The target is a winged helix-turn-helix transcriptional regulator from a Nitrospirota bacterium, or possibly one domain of it. The site is a largely helical, hydrophobic surface with charged residues scattered through it, and a 71-residue minibinder lays two helices against it.

Target sequence: MKLFSDTTRLRVMMVLARKELCVCQIMGVLGISQPLVSRNLAMLNDAGLIDERKEGKLVFYSLNKGLPEAQKKTIELLQEMTEDDKTFSDDLKSLRECEEFQQKAGKCDMNTFKEFMSMKSKKIPVACKMEV

Starting binder: PSDEEFVEEVREMFLFLLEIFRLDGDASPEEVIELFEELAPYLIKRYGSEEYEKLIEEVYREVIEEYVNNQ

Here is the predicted structure of the unmutated complex.
């Protein structure tokens, strides 16, 4: 997947195909900055590829459930192709670890997520504060 | 699926991939060909025929020609 290796947008798409996430969760799972995540989410949203859901002060993103069938099949093939790719498989492993931590903590909020990222020694911008 | 239904579905899939490229910046025809060649084994695995490999190659050749001619 060298053609998509530097494409943050595809990495964002692949994790959102698995789970609804907010910006800070995407930042932590992918290990990338908030501006980069926000820019890619805006582009995906403008293209109609993702949906937004507001919950309090948080915005959650997911893959658009109304995509045409050919587009859904394309995403499934991309998931198969990226299954063997180190970067994408690490992203999905990180996503699973994030889910397990939040279930264990009994909360799904940004403070619990920040604790998860601190335990993994991943960089997370201090300015990424989303109120519960 | 008939050969015609398969060709049309694969064409729609390739067109969607080109749209994804445009969202992240345009790719060269060579880069798109490389991607489609990497996809072909997964399409064959899913649809289960070496005959479909030739059909897949015909489709992406046509899509690439249209992409280049519309630059």
């Amino acid at each position: 997947m060298k053609l998509f290796s530097d494409t943050t947008r595809l990495r964002v798409m692949m994790v959102l195909a698995r789970k609804e996430l907010c910006v800070c969760q995407i930042m932590g799972v992918l290990g990338i900055s908030q501006p980069l995540v926000s820019r890619n989410l805006a582009m995906l949203n403008d293209a109609g590829l993702i949906d937004e859901r507001k919950e309090g002060k948080l915005v959650f993103y997911s893959l658009n459930k109304g995509l045409p069938e050919a587009q859904k099949k394309t995403i499934e093939l991309l998931q198969e192709m990226t299954e063997d790719d180190k970067t994408f498989s690490d992203d999905l492993k990180s996503l699973r670890e994030c889910e397990e931590f939040q279930q264990k903590a009994g909360k799904c909020d940004m403070n619990t997520f920040k604790e998860f990222m601190s335990m993994k020694s991943k960089k997370i911008p201090v300015a990424c504060k989303m109120e519960v | 699926p008939s050969d015609e239904e398969f060709v049309e579905e694969v064409r729609e899939m390739f067109l969607f991939l080109l749209e994804i490229f445009r969202l992240d910046g345009d790719a060269s025809p060579e880069e798109v060909i490389e991607l489609f060649e990497e996809l072909a084994p997964y399409l064959i695995k899913r649809y289960g025929s070496e005959e479909y490999e030739k059909l897949i190659e015909e489709v992406y050749r046509e899509v690439i020609e249209e992409y280049v001619n519309n630059q």

Nothing here is measured: the structures are computed, and each change in binding reflects how a predictive model rates that variant's interface. Every round mutates the incumbent, the best design so far, and is compared with it.

## Round 1

Q: What does F16H/F21L/L23F do in the binder's first helix?

A: Predicted affinity falls sharply, and no reliable complex emerges. In the incumbent, Phe16 rests against the target's Leu49, Gln71, Thr74 and Ile75, and Phe21 against its Phe4. Leu23 touches target Arg9 and Ala47, with a backbone hydrogen bond to Arg9. Three hydrophobic contacts change together, so none can be singled out.

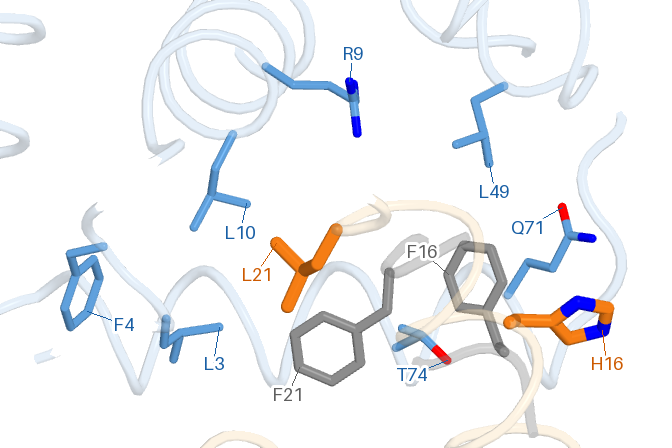
F16H and F21L near target Phe4, Leu49, Gln71 and Thr74, with old side chains gray, new ones orange and target residues blue. Throughout, dashed lines are the polar contacts of just the one model drawn; a bond that most other predictions lack is treated as absent in the text.

## Round 2

Q: How does M13H, also in the first helix, fare?

A: The calculation disfavors it. Binder Met13 lies against the target's Ala70, Lys73 and Leu77. Histidine keeps the last two and hydrogen-bonds to target Thr74, but Ala70 is lost, as is binder Glu9's salt bridge to Lys73. A rigid, polar ring probably fits here less well than a flexible, nonpolar chain.

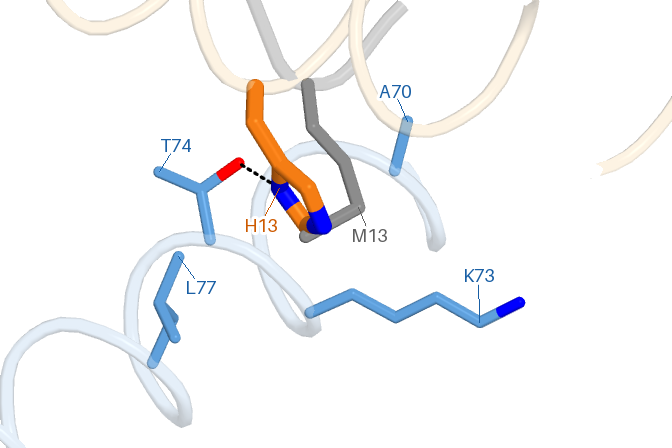
M13H with target Ala70, Lys73, Thr74 and Leu77.

## Round 3

Q: What follows from R46M in the second helix?

A: It is predicted to be harmless but no improvement, so the incumbent stays. Arg46 forms salt bridges with the target's Glu76 and Glu80, whereas methionine leans on its Glu76 and Leu77. Nonpolar contact apparently makes up for the charge pairs.

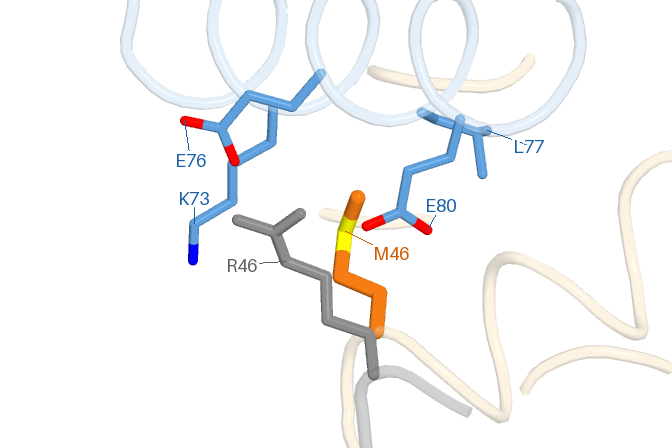
R46M with target Glu76, Leu77 and Glu80.

## Round 4

Q: How does the second helix take E31R/E34K/L43E?

A: Predicted affinity falls. Arg31 keeps glutamate's contact with target Leu3 and adds a hydrogen bond to its backbone, while position 34 goes from no stable contact to grazing Leu3. Glu43 still meets target Leu77, putting a charge where two leucines met. That is a plausible cost, though it is not tested alone.

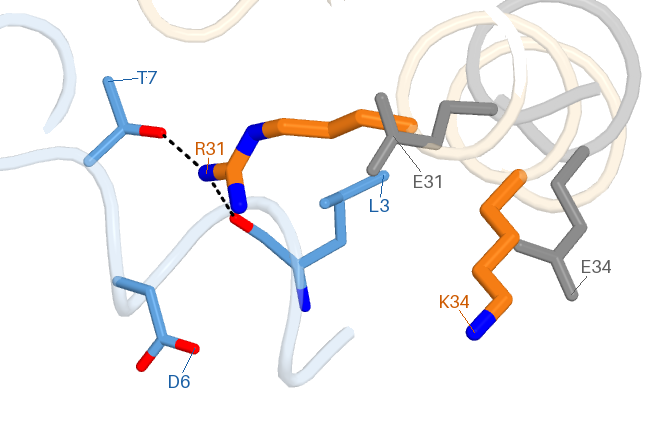
E31R and E34K with target Leu3, Asp6 and Thr7.

## Round 5

Q: What is the effect of E12I/L17H/F21I in the first helix?

A: The set is predicted to be very harmful, leaving no trustworthy pose. In the incumbent, Glu12 touches the target's Ala70, Leu17 its Thr74 and Leu78, and Phe21 its Phe4. Losing the Phe21 ring is shared with round 1, which is suggestive but does not isolate the cause.

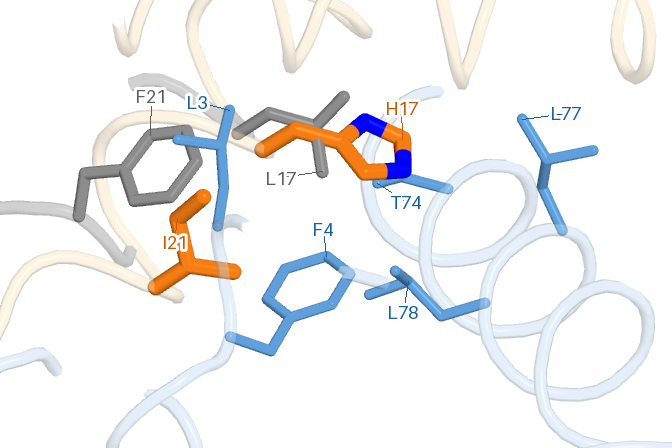
L17H and F21I with target Phe4, Thr74 and Leu78.

## Round 6

Q: What happens when M13H/R46M changes both helices?

A: The pair is disfavored by the calculation. His13 hydrogen-bonds to target Thr74 and the backbone of Ala70 but lacks methionine's contact with Leu77. Met46 trades arginine's salt bridges for the target's Lys73 and Leu77. Since R46M alone is neutral, histidine is the likelier burden.

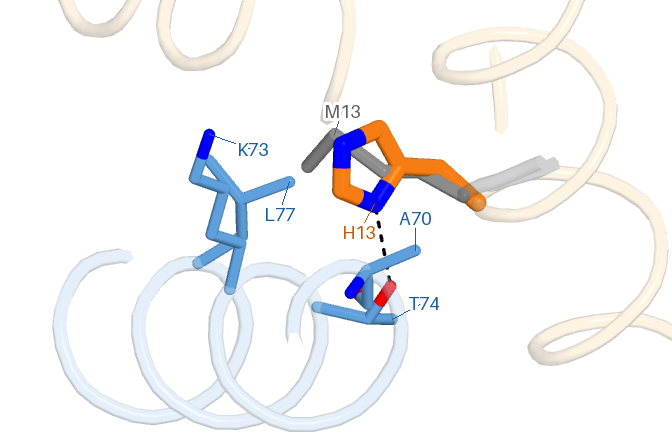
M13H with target Ala70, Lys73, Thr74 and Leu77.

## Round 7

Q: Where does E38Q/L43M, in the second helix, leave the design?

A: Predicted affinity rises, and this becomes the incumbent. Glu38 sits against target Met1, while the neutral glutamine only brushes Met1, Leu3 and Met81. Met43 keeps leucine's contact with target Leu77, and binder Leu39 now reaches target Leu78. Less charge beside a hydrophobic patch may help, as may a more pliable side chain, but the two share the credit.

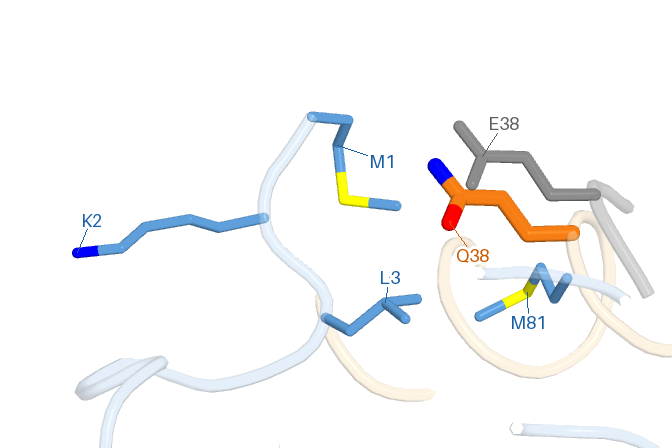
E38Q with target Met1, Leu3 and Met81.

## Round 8

Q: How does M13H behave alongside Gln38 and Met43?

A: Predicted affinity drops steeply. Histidine touches target Lys73 and hydrogen-bonds to Thr74, but gives up Ala70 and Leu77. Binder Leu35 gains target Phe4, yet Glu9, Leu23 and Leu39 lose their packing against the target's Lys73, Arg9 and Leu78, respectively. The disturbance seems to spread across the interface.

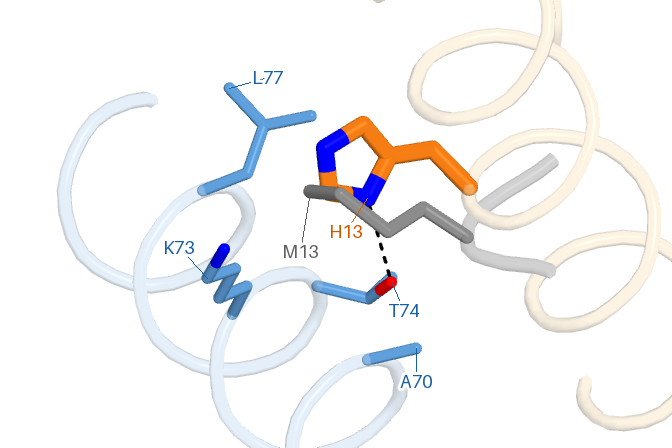
M13H with target Ala70, Lys73, Thr74 and Leu77.

## Round 9

Q: What comes of L17S/L23M/R46M, spread over both helices?

A: The calculation favors it, and all three mutations carry forward. Ser17 only skims target Thr74, where leucine met both Thr74 and Leu78. Met23 retains target Arg9 but not Ala47, and Met46 exchanges salt bridges for the target's Lys73 and Leu77. Binder Leu35 gains target Phe4, while Leu39 loses Leu78. These contacts do not readily explain the gain, and no single mutation can claim it.

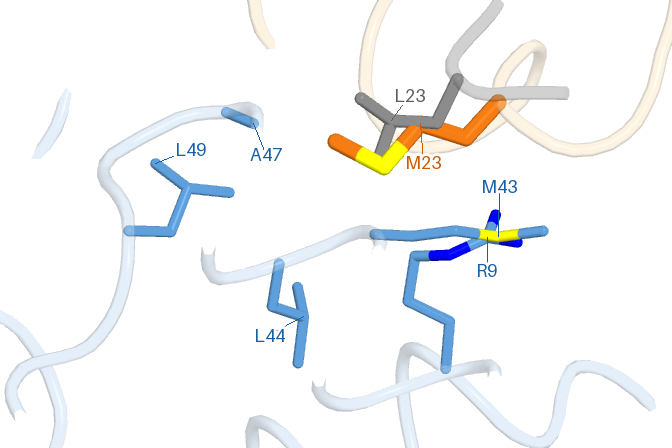
L23M with target Arg9, Ala47 and Leu49.

## Round 10

Q: What does M13H do with Ser17, Met23 and Met46 in place?

A: It is predicted to be severely harmful. Methionine's contacts with target Ala70, Lys73 and Leu77 give way to a complex too uncertain to interpret. The changes elsewhere evidently do not make room for histidine.

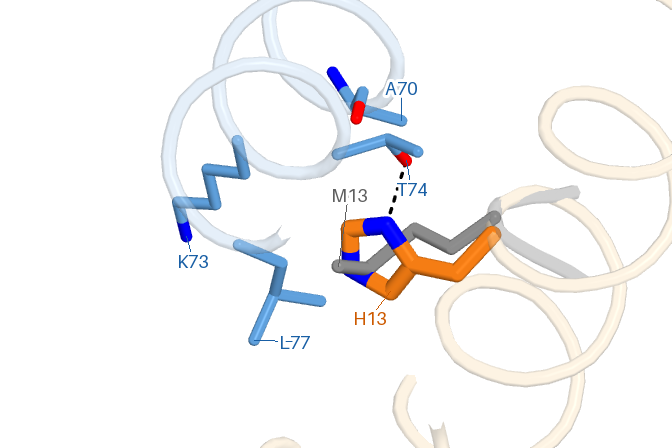
M13H with target Ala70, Lys73, Thr74 and Leu77.

## Round 11

Q: How does E9R/F21W in the first helix compare?

A: Predicted affinity falls. Glu9's salt bridge to target Lys73 and Phe21's contact with target Leu3 both vanish, and neither replacement finds a lasting partner. Binder Met13 also loses target Leu77, which binder Leu39 and Tyr42 pick up. Arginine may be repelled by the lysine and tryptophan may be too bulky, but their effects cannot be separated.

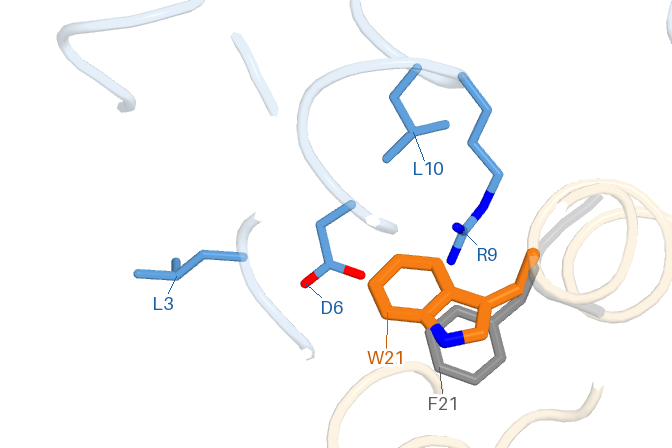
F21W with target Leu3, Arg9 and Leu10.

## Round 12

Q: What does E19M contribute from the first helix?

A: Predicted affinity is essentially unchanged, and the mutation is not kept. Neither glutamate nor methionine makes stable contact with the target, so the added hydrophobic surface presumably has nothing to work against.

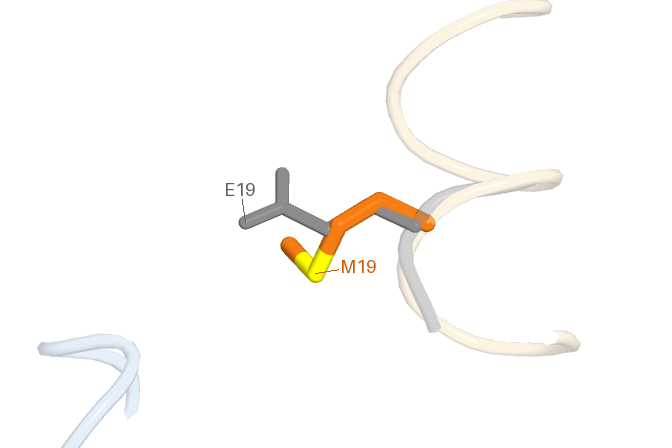
E19M, with no target residue close enough to draw.

## Round 13

Q: What is the result of M13F/M46G, one mutation in each helix?

A: The calculation strongly disfavors it and yields no dependable pose. Both methionines touch target Lys73 and Leu77, and Met13 also meets Ala70. Phenylalanine may crowd this spot, while glycine removes a side chain and tends to destabilize helices. Either could be responsible.

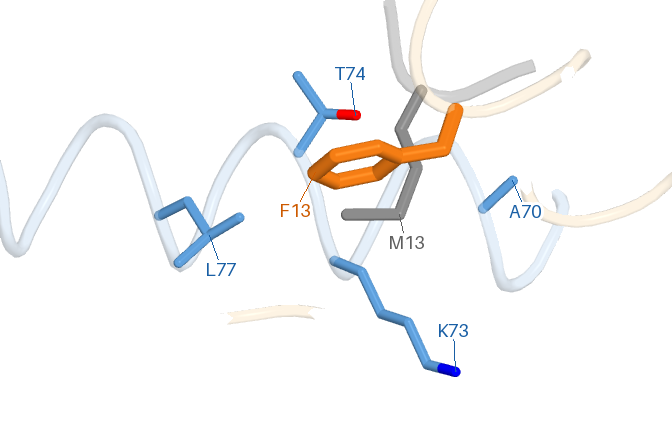
M13F with target Ala70, Lys73, Thr74 and Leu77.

## Round 14

Q: How does Y42A in the second helix turn out?

A: It is predicted to be helpful and joins the incumbent. Tyrosine rests on target Glu80 and Met81, alanine on Leu77 and Met81. Binder Glu9 gains target Ala70 and Phe21 gains target Leu10, though Met46 leaves Lys73. Removing the large ring may let the helices settle more snugly.

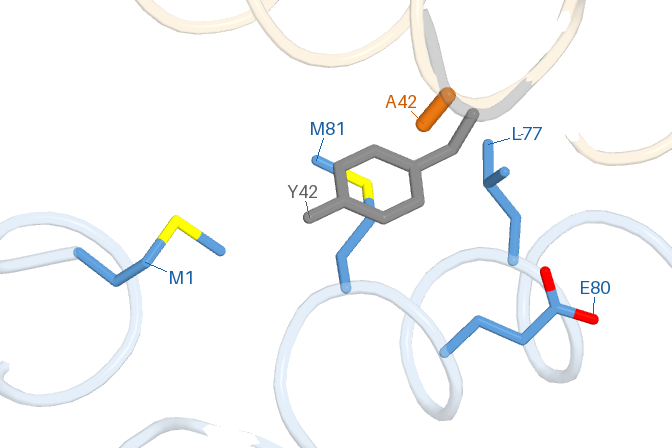
Y42A with target Leu77, Glu80 and Met81.

## Round 15

Q: What about M13H/S49G, in the first helix and a loop?

A: Predicted affinity plunges, with no credible complex. Met13 in this incumbent touches target Ala70 and Lys73, while Ser49 has no regular partner on the target. Histidine's earlier showing makes it the main suspect, although glycine could contribute.

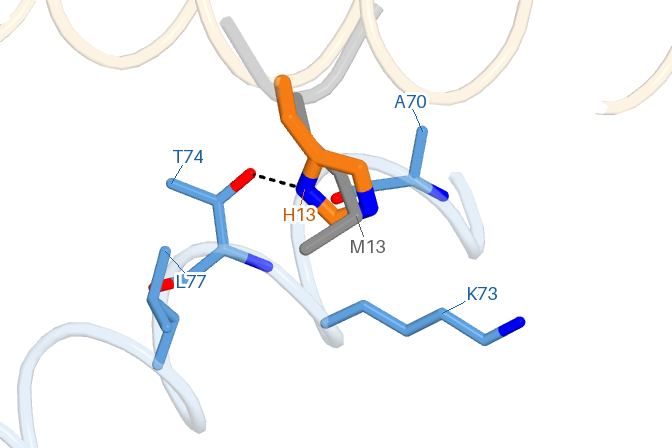
M13H with target Ala70, Lys73, Thr74 and Leu77.

## Round 16

Q: How does M13H/L35A, spanning both helices, perform?

A: It is heavily disfavored by the calculation, and the binder's placement becomes uncertain. Besides replacing Met13, it shortens Leu35, which covers target Leu3 and Phe4. That may cost hydrophobic contact, but histidine alone could account for the result.

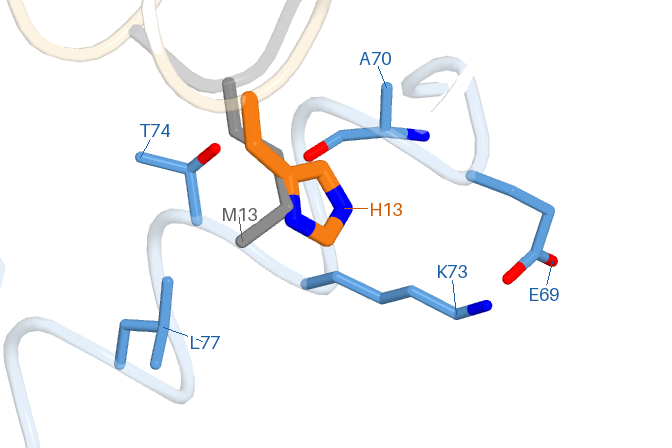
M13H with target Ala70, Lys73, Thr74 and Leu77.

## Round 17

Q: What does E9F/M13H/Q38E do across the two helices?

A: Predicted affinity falls a long way. Phe9 extends from glutamate's partner, target Ala70, to Glu69 and Lys73. His13 meets target Lys73 and Leu77 and hydrogen-bonds to Thr74 and the Ala70 backbone. The restored Glu38 sits against target Met1, which glutamine only grazed. Binder Met23 gains target Leu49, while Phe21 loses Leu10. Added contacts do not ensure a better prediction, and histidine is again a likely, though not isolated, cause.

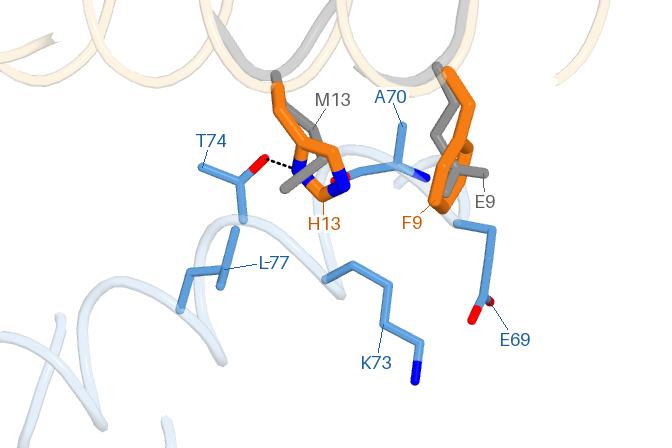
M13H and E9F with target Glu69, Ala70, Lys73, Thr74 and Leu77.

## What the predictions favor

The best design comes from round 14 and carries L17S/L23M/E38Q/Y42A/L43M/R46M. Its interface is modelled with confidence, and its predicted affinity is far above that of the start.

Final binder: PSDEEFVEEVREMFLFSLEIFRMDGDASPEEVIELFEQLAPAMIKMYGSEEYEKLIEEVYREVIEEYVNNQ

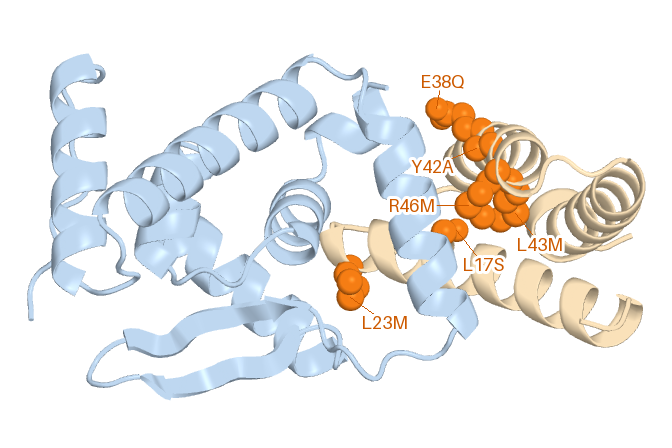
The final complex, with the target pale blue, the binder pale orange and side chains that differ from the start as orange spheres.

The predictions favor a mostly nonpolar face. On the first helix, the clearest preference is for methionine at 13, against target Ala70 and Lys73. Phe16 covers the target's Leu49, Gln71 and Thr74, and Phe21 its Leu3, Phe4, Leu10 and Leu78. Both rings seem worth keeping, although they are only ever replaced alongside other mutations. Binder Ile20 meets the target's own Met13, while Met23 and a salt bridge from Asp24 engage target Arg9. A small serine is accepted at 17.

On the second helix, Leu35 covers target Leu3 and Phe4, and Leu39 meets target Met81. The calculation prefers alanine to tyrosine at 42 and accommodates methionines at 43 and 46, all three against target Leu77. Neutral glutamine at 38 is favored together with Met43, and arginine's salt bridges at 46 appear dispensable.

Above all, the predictions argue against histidine at 13, even when it forms hydrogen bonds. More tentatively, they discourage phenylalanine at 13, a charge at 43, arginine at 9, glycine at 46 and resizing Phe21. Extra hydrophobicity at 19, out of the target's reach, brings no predicted benefit.